# Changing a minibinder against endolysin

The target is endolysin: MQTVNYEIIKQFEGLRLEAYKCPADVWTIGYGHTNKVKPGDVITEGEADILLALDVQEAERAVGSYVDVVINQNQFDALVSFVYNLGSGNFKSSTLLKKLNQGDYLGAANEFQRWNRAGGKVLRGLVRRREAEANLFIGVKA

The starting binder is: QSSAFIPVEDDEELDEILGPDSDDGQFFALLKAAAEKTGSPNGQPSEEEAAAVREAQARIIASA

Predicted complex (target, then binder):
């Protein structure tokens, strides 16, 4: 059973207990949860933790399903954070995954930086997040 | 999690976004250089490559 460290996700998603529109114009609540979120939704911190755990499971399954090479825990955590933020479809089609599955781990790490736009805009928060994910992926301790 | 994420595919545009004026740009420049040198069949970065990128990250953290 895979164990994921949620801390990088919590660091960059932050916690919002009331629904808001994220910079990509998507209704968002909790730690970046977007599915079935409506204006005016309110949740508790406990509910945010439950939503995060469920959403992370989907990202974990996607990483486990699409990655064909051996990865360590840091690489797993970085990829789960990446997939959680971008969605499994973007991950599946990414040059990052292609390079990773070819055994090009540093080339894959270098691909994180390309994913810094949401809603057609460069977001400096995403630039910083991709750096943190790439840094974790190469094995630097948090 | 589903959103309108679109990767920057143009390297010139990516360089403009990350630029030498950004600590993030310095980190990824070191990572890019290390990646261009890698070809290891076992795939994992060398200790020297990982250390170089970690050092750049440490400088970025210290400047924040």
């Amino acid at each position: 059973m895979q164990t994921v460290n949620y801390e990088i996700i919590k660091q960059f998603e932050g916690l919002r207990l009331e629904a808001y529109k994220c910079p990509a114009d998507v209704w968002t609540i909790g730690y970046g949860h977007t599915n079935k979120v409506k204006p005016g939704d309110v949740i508790t911190e406990g509910e945010a933790d439950i939503l995060l755990a469920l959403d992370v499971q989907e990202a974990e399954r996607a990483v486990g399903s699409y990655v064909d090479v051996v990865i360590n825990q840091n690489q797993f955590d970085a990829l789960v954070s990446f997939v959680y933020n971008l969605g499994s479809g973007n991950f599946k089609s990414s040059t990052l995954l292609k390079k990773l599955n070819q055994g090009d781990y540093l080339g894959a790490a270098n691909e994180f930086q390309r994913w810094n736009r949401a809603g057609g805009k460069v977001l400096r928060g995403l630039v910083r997040r991709r750096e943190a994910e790439a840094n974790l992926f190469i094995g630097v301790k948090a | 999690q589903s959103s309108a994420f679109i990767p920057v595919e143009d390297d010139e545009e990516l360089d403009e976004i990350l630029g030498p004026d950004s600590d993030d740009g310095q980190f990824f420049a070191l990572l890019k250089a290390a990646a261009e040198k890698t070809g290891s069949p076992n795939g994992q970065p060398s200790e020297e490559e990982a250390a170089a990128v970690r050092e750049a990250q440490a400088r970025i953290i210290a400047s924040a």

All structures and binding effects described here are computed predictions, not measurements.

## Trial 1

Binder loop residue F5 lies against target N85, L86, W115, A118 and L126, while binder K32 grazes target N110. What does F5->T/K32->S do?

The modelled interface deteriorates, and no reliable pose emerges. Threonine probably cannot cover the ring's largely nonpolar patch, though K32->S may contribute.

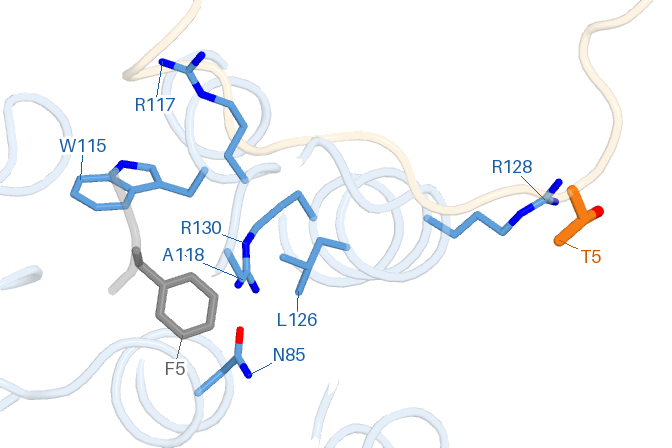
F5->T overlaid on the earlier pose near target N85, W115 and L126, with the old side chain gray, the new orange and target residues blue. Dashes in these pictures mark polar contacts in a single prediction; the text goes by what most predictions agree on, which may be fewer bonds.

## Trial 2

In the starting binder, D11 forms a salt bridge with target R114, and A35 touches target L106. How does D11->N/A35->L fare?

The interface deteriorates in the model, leaving the binder's placement uncertain. Asparagine lacks the bridge's negative charge, and leucine may crowd a close contact.

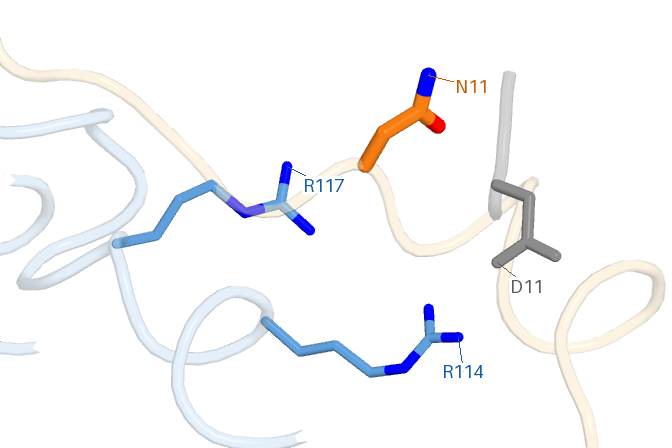
D11->N overlaid on the earlier pose beside target R114 and R117.

## Trial 3

Binder loop residue P45 touches target L106, and Q57 in binder helix 3 touches target N135. What follows from P45->L/Q57->F?

The modelled interface improves greatly, and both changes are kept. L45 still meets target L106, while F57 spans target E131, A132 and N135. Binder R54 and I60 also gain contacts. The ring's broader coverage of the target helix is a plausible cause, but neither change is tested alone.

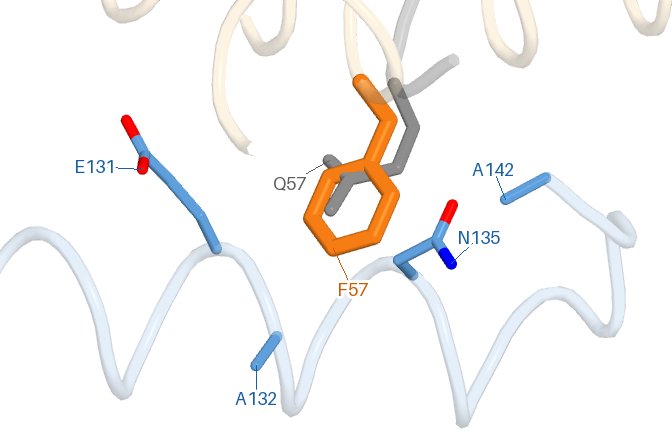
Q57->F beside target E131, A132 and N135.

## Trial 4

In the best design so far, L45 rests on target L106 and A50 brushes target V140. What happens with L45->Y/A50->M?

A sharp deterioration follows, with no dependable model of the complex. Both replacements are larger and may not fit.

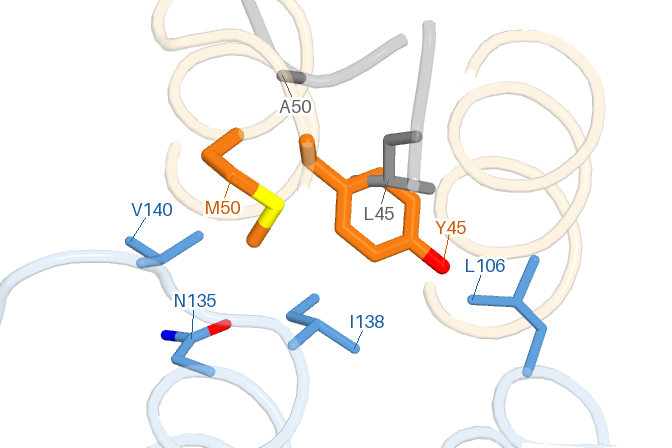
L45->Y/A50->M near target L106, I138 and V140.

## Trial 5

Binder F57 covers target E131, A132 and N135, and binder I60 meets target R128 and E131. How does F57->N/I60->E compare?

The modelled interface deteriorates badly, and the pose is unresolved. Even charged target side chains offer carbon stretches for packing, which these polar replacements probably cover poorly. E60 might also repel target E131.

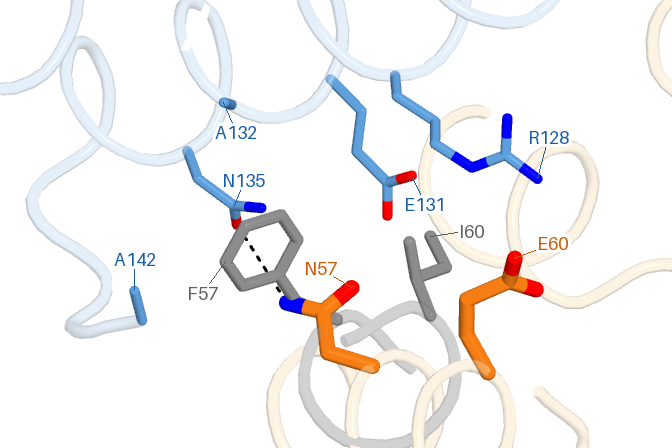
F57->N/I60->E near target R128, E131 and N135.

## Trial 6

Binder L31 touches target A109 and I138. Binder R54 lies along target V140, K141 and A142, hydrogen bonding to the K141 backbone. What does L31->V/R54->F bring?

It brings a large deterioration and no trustworthy pose. Valine has less reach, and a phenyl ring cannot donate that hydrogen bond; either loss could matter.

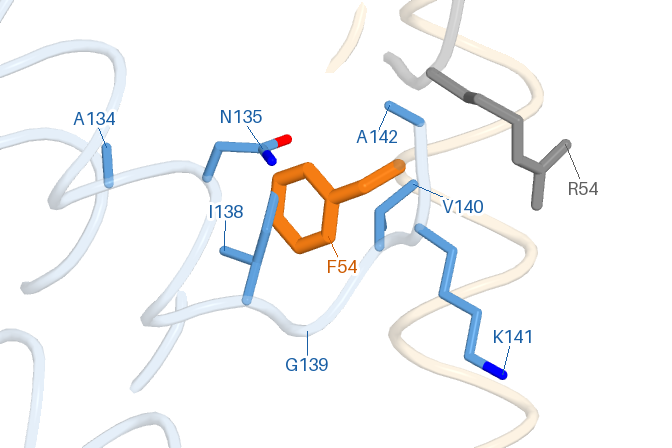
R54->F overlaid on the earlier pose by target V140, K141 and A142.

## Trial 7

L14 in binder helix 1 meets target Q113 and R114; F27 in helix 2 meets target E131, A134 and N135. What is the effect of L14->F/F27->M?

The predicted interface deteriorates steeply, without a clear placement. A ring may be too bulky at 14, while flexible methionine may replace the flat face at 27 poorly.

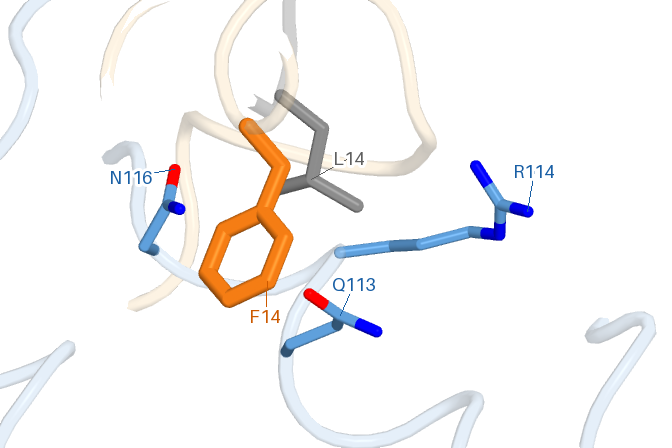
L14->F overlaid on the earlier pose near target Q113 and R114.

## Trial 8

Binder F28 sits against target Q113, E131 and A134, and binder K32 only skims target N110. Where does F28->L/K32->S lead?

The modelled interface deteriorates severely. With no credible pose, contacts cannot show which change is responsible.

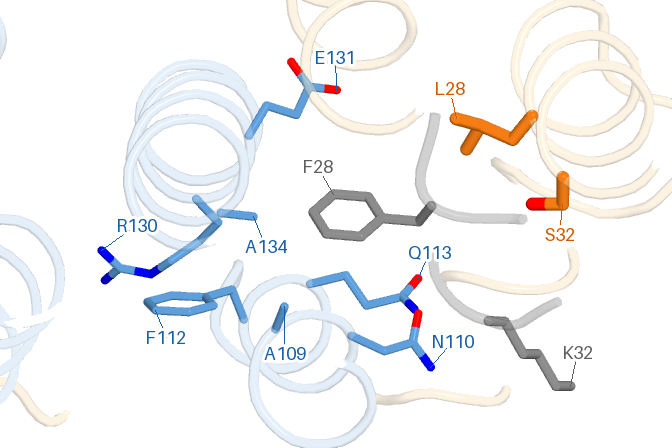
F28->L/K32->S overlaid on the earlier pose near target N110, Q113 and A134.

## Trial 9

Binder loop residue A4 shares a backbone hydrogen bond with target G119, and binder F57 contacts target E131, A132 and N135. What comes of A4->F/F57->Y?

The modelled interface improves, and both changes carry forward. F4 keeps the hydrogen bond and adds packing against target A118 and G119, although binder F5 loses target W115. Y57 keeps the same partners. The added loop packing may explain the gain, but the tyrosine could contribute.

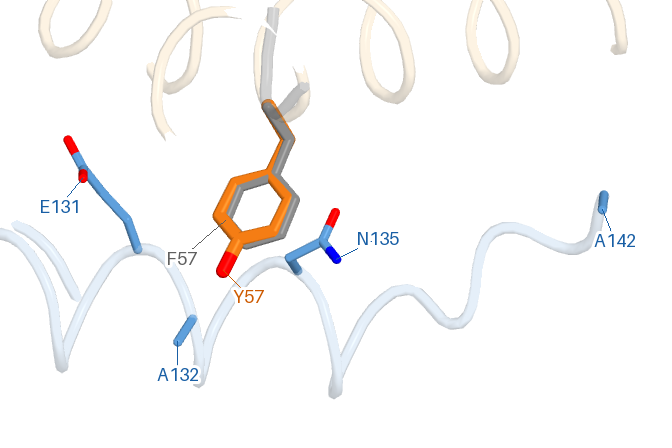
F57->Y beside target E131, A132 and N135.

## Trial 10

In the best design so far, D24 forms a salt bridge with target R128 and touches the like-charged target E131. Binder A35 meets target L106. How does D24->E/A35->I turn out?

The predicted deterioration is large. E24 bridges to target R124 instead but stays near E131, and I35 touches target L106 and N110. Binder F27 loses target E131 and binder V53 loses target I138, suggesting that the added bulk displaces neighbouring packing.

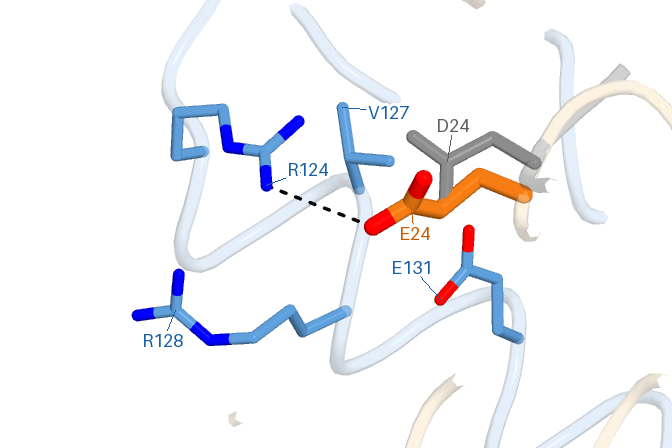
D24->E among target R124, V127, R128 and E131.

## Trial 11

Binder F28 contacts target Q113, E131 and A134, while binder Y57 covers target E131, A132 and N135. What does F28->R/Y57->F do?

The modelled interface holds about level, so neither change is kept. F57 retains the tyrosine's partners. R28 gives up the ring's packing and approaches the like-charged target R114. New contacts from binder D24 and F27 to target Q113 may compensate.

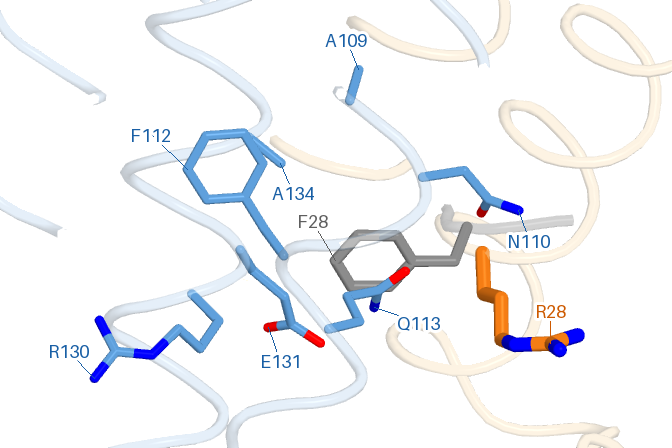
F28->R near target Q113, E131 and A134.

## Trial 12

Binder A35 rests on target L106, and binder Y57 on target E131, A132 and N135. What results from A35->Q/Y57->I?

The interface deteriorates markedly in the model. Q35 hydrogen bonds to target D104 and touches G107, but I57 merely grazes target I138. Binder V53, R54 and I60 each lose a contact, so the new bond probably cannot offset a loosened helix 3.

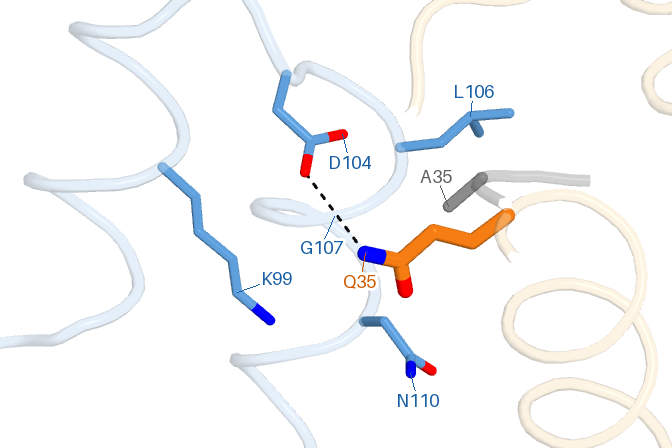
A35->Q near target D104, L106 and G107.

## Trial 13

Binder F4 lies against target A118 and G119, and binder I60 against target R128 and E131. How does F4->M/I60->Y perform?

The modelled interface deteriorates strongly. M4 keeps only the backbone bond to target G119, while Y60 retains the isoleucine's partners. Lost ring packing or excess bulk at 60 could be responsible, though the contacts hardly explain so large a drop.

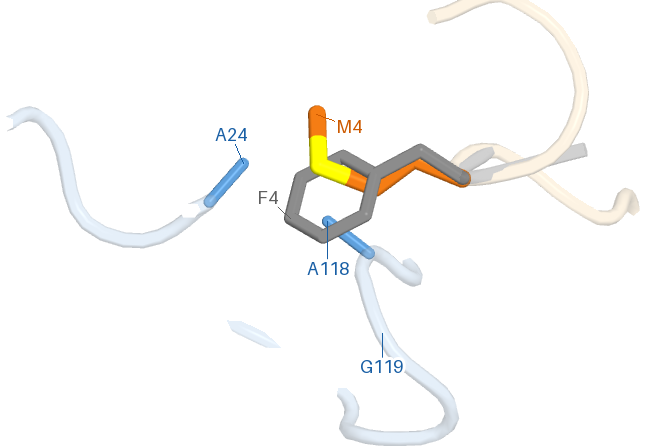
F4->M beside target A118 and G119.

## Trial 14

Binder F28 meets target Q113, E131 and A134, and binder R54 holds the target's tail, V140 to A142. What happens with F28->Q/R54->F?

A large deterioration leaves the pose undetermined. Both trials containing R54->F fare badly, which suggests that the arginine matters without isolating it.

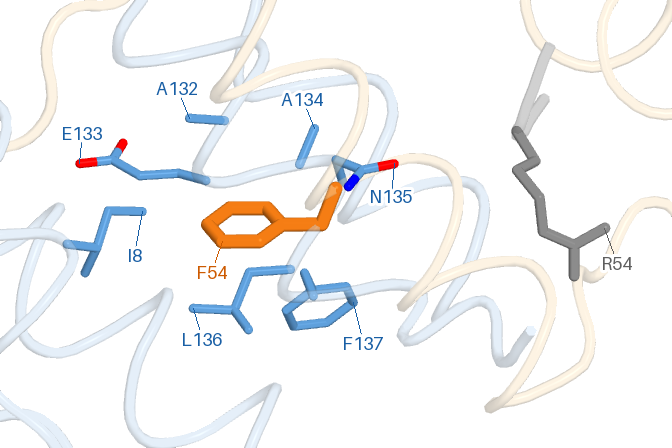
R54->F overlaid on the earlier pose, with target A134, N135 and F137.

## Trial 15

Binder D24 pairs with target R128, and binder L31 nestles against target A109 and I138. What is expected of D24->G/L31->E?

The predicted interface deteriorates heavily, with no settled arrangement. Glycine removes the bridging charge and may destabilize helix 2, while glutamate would bring a charge to a nonpolar patch.

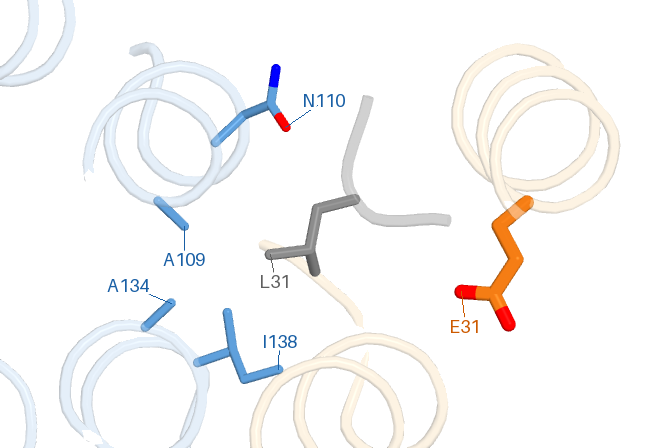
L31->E overlaid on the earlier pose near target A109 and I138.

## Trial 16

Binder F28 touches target Q113, E131 and A134, while binder loop residue P41 lightly brushes target G103 and Y105. What follows F28->I/P41->G?

The modelled interface deteriorates substantially. Neither new residue contacts the target consistently, and binder L31 loses target A109. Isoleucine's branching near the backbone may suit this helix poorly, or glycine may loosen the loop.

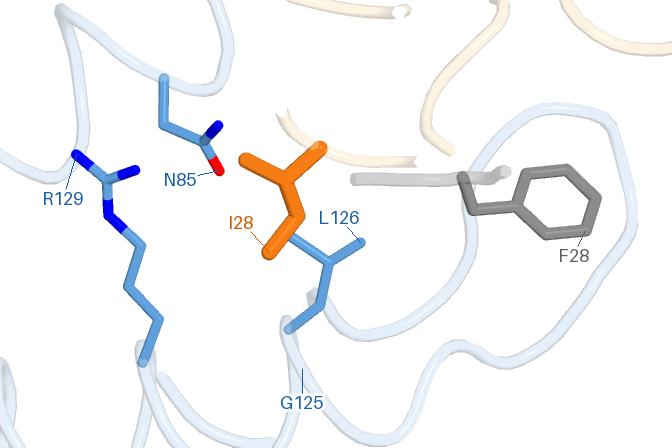
F28->I with the old binder overlaid on the new pose, showing target N85, G125, L126 and R129.

## Trial 17

Binder L18 contacts target Q113 and V127, and binder F27 contacts target E131, A134 and N135. How does L18->Q/F27->E fare?

The model shows a severe deterioration and cannot place the binder reliably. Both changes probably sacrifice nonpolar packing, and E27 may repel target E131.

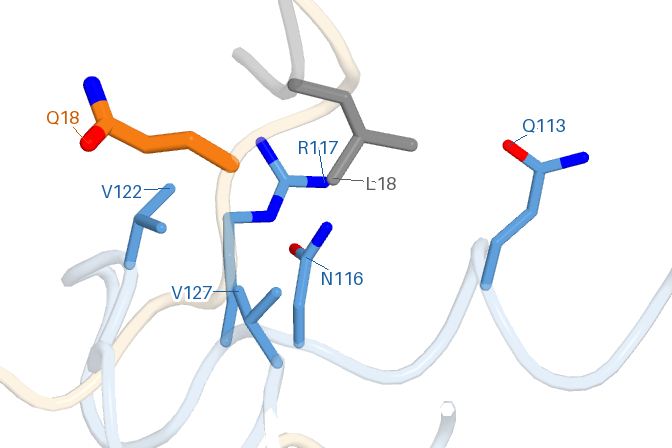
L18->Q overlaid on the earlier pose near target Q113 and V127.

## What this target wants

The best design overall carries A4->F/P45->L/Q57->Y, and its confidently predicted interface improves greatly on the start.

Its sequence is: QSSFFIPVEDDEELDEILGPDSDDGQFFALLKAAAEKTGSPNGQLSEEEAAAVREAYARIIASA

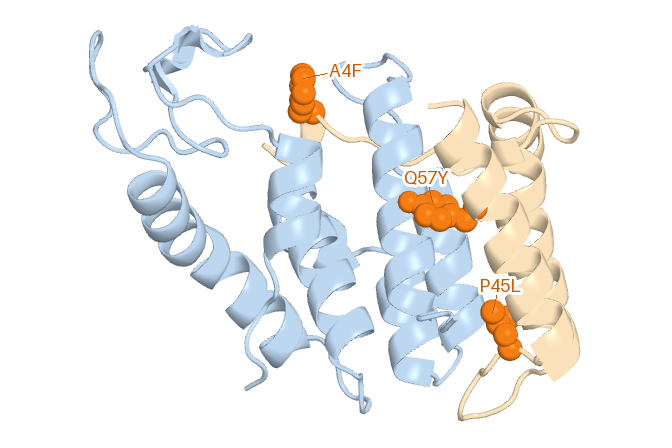
The final complex, with the target pale blue, the binder pale orange and side chains that differ from the start as orange spheres.

Because changes come in pairs, preferences at single positions are inferences. The predictions favor an aromatic ring at binder position 57, across target E131, A132 and N135, and phenylalanines at binder positions 4 and 5, around target A118. They also favor keeping the binder's nonpolar L14, L18, F27, L31, L45 and I60, with a small alanine at 35 facing target L106. Binder F28 is a reasonable choice, although arginine is tolerated there in one pairing.

Around this packing, the favored design pairs binder D11 with target R114 and binder D24 with target R128, and bonds binder R54 to the target K141 backbone. The predictions argue against removing these polar links, placing acidic residues at binder positions 27, 31 or 60, or enlarging position 35.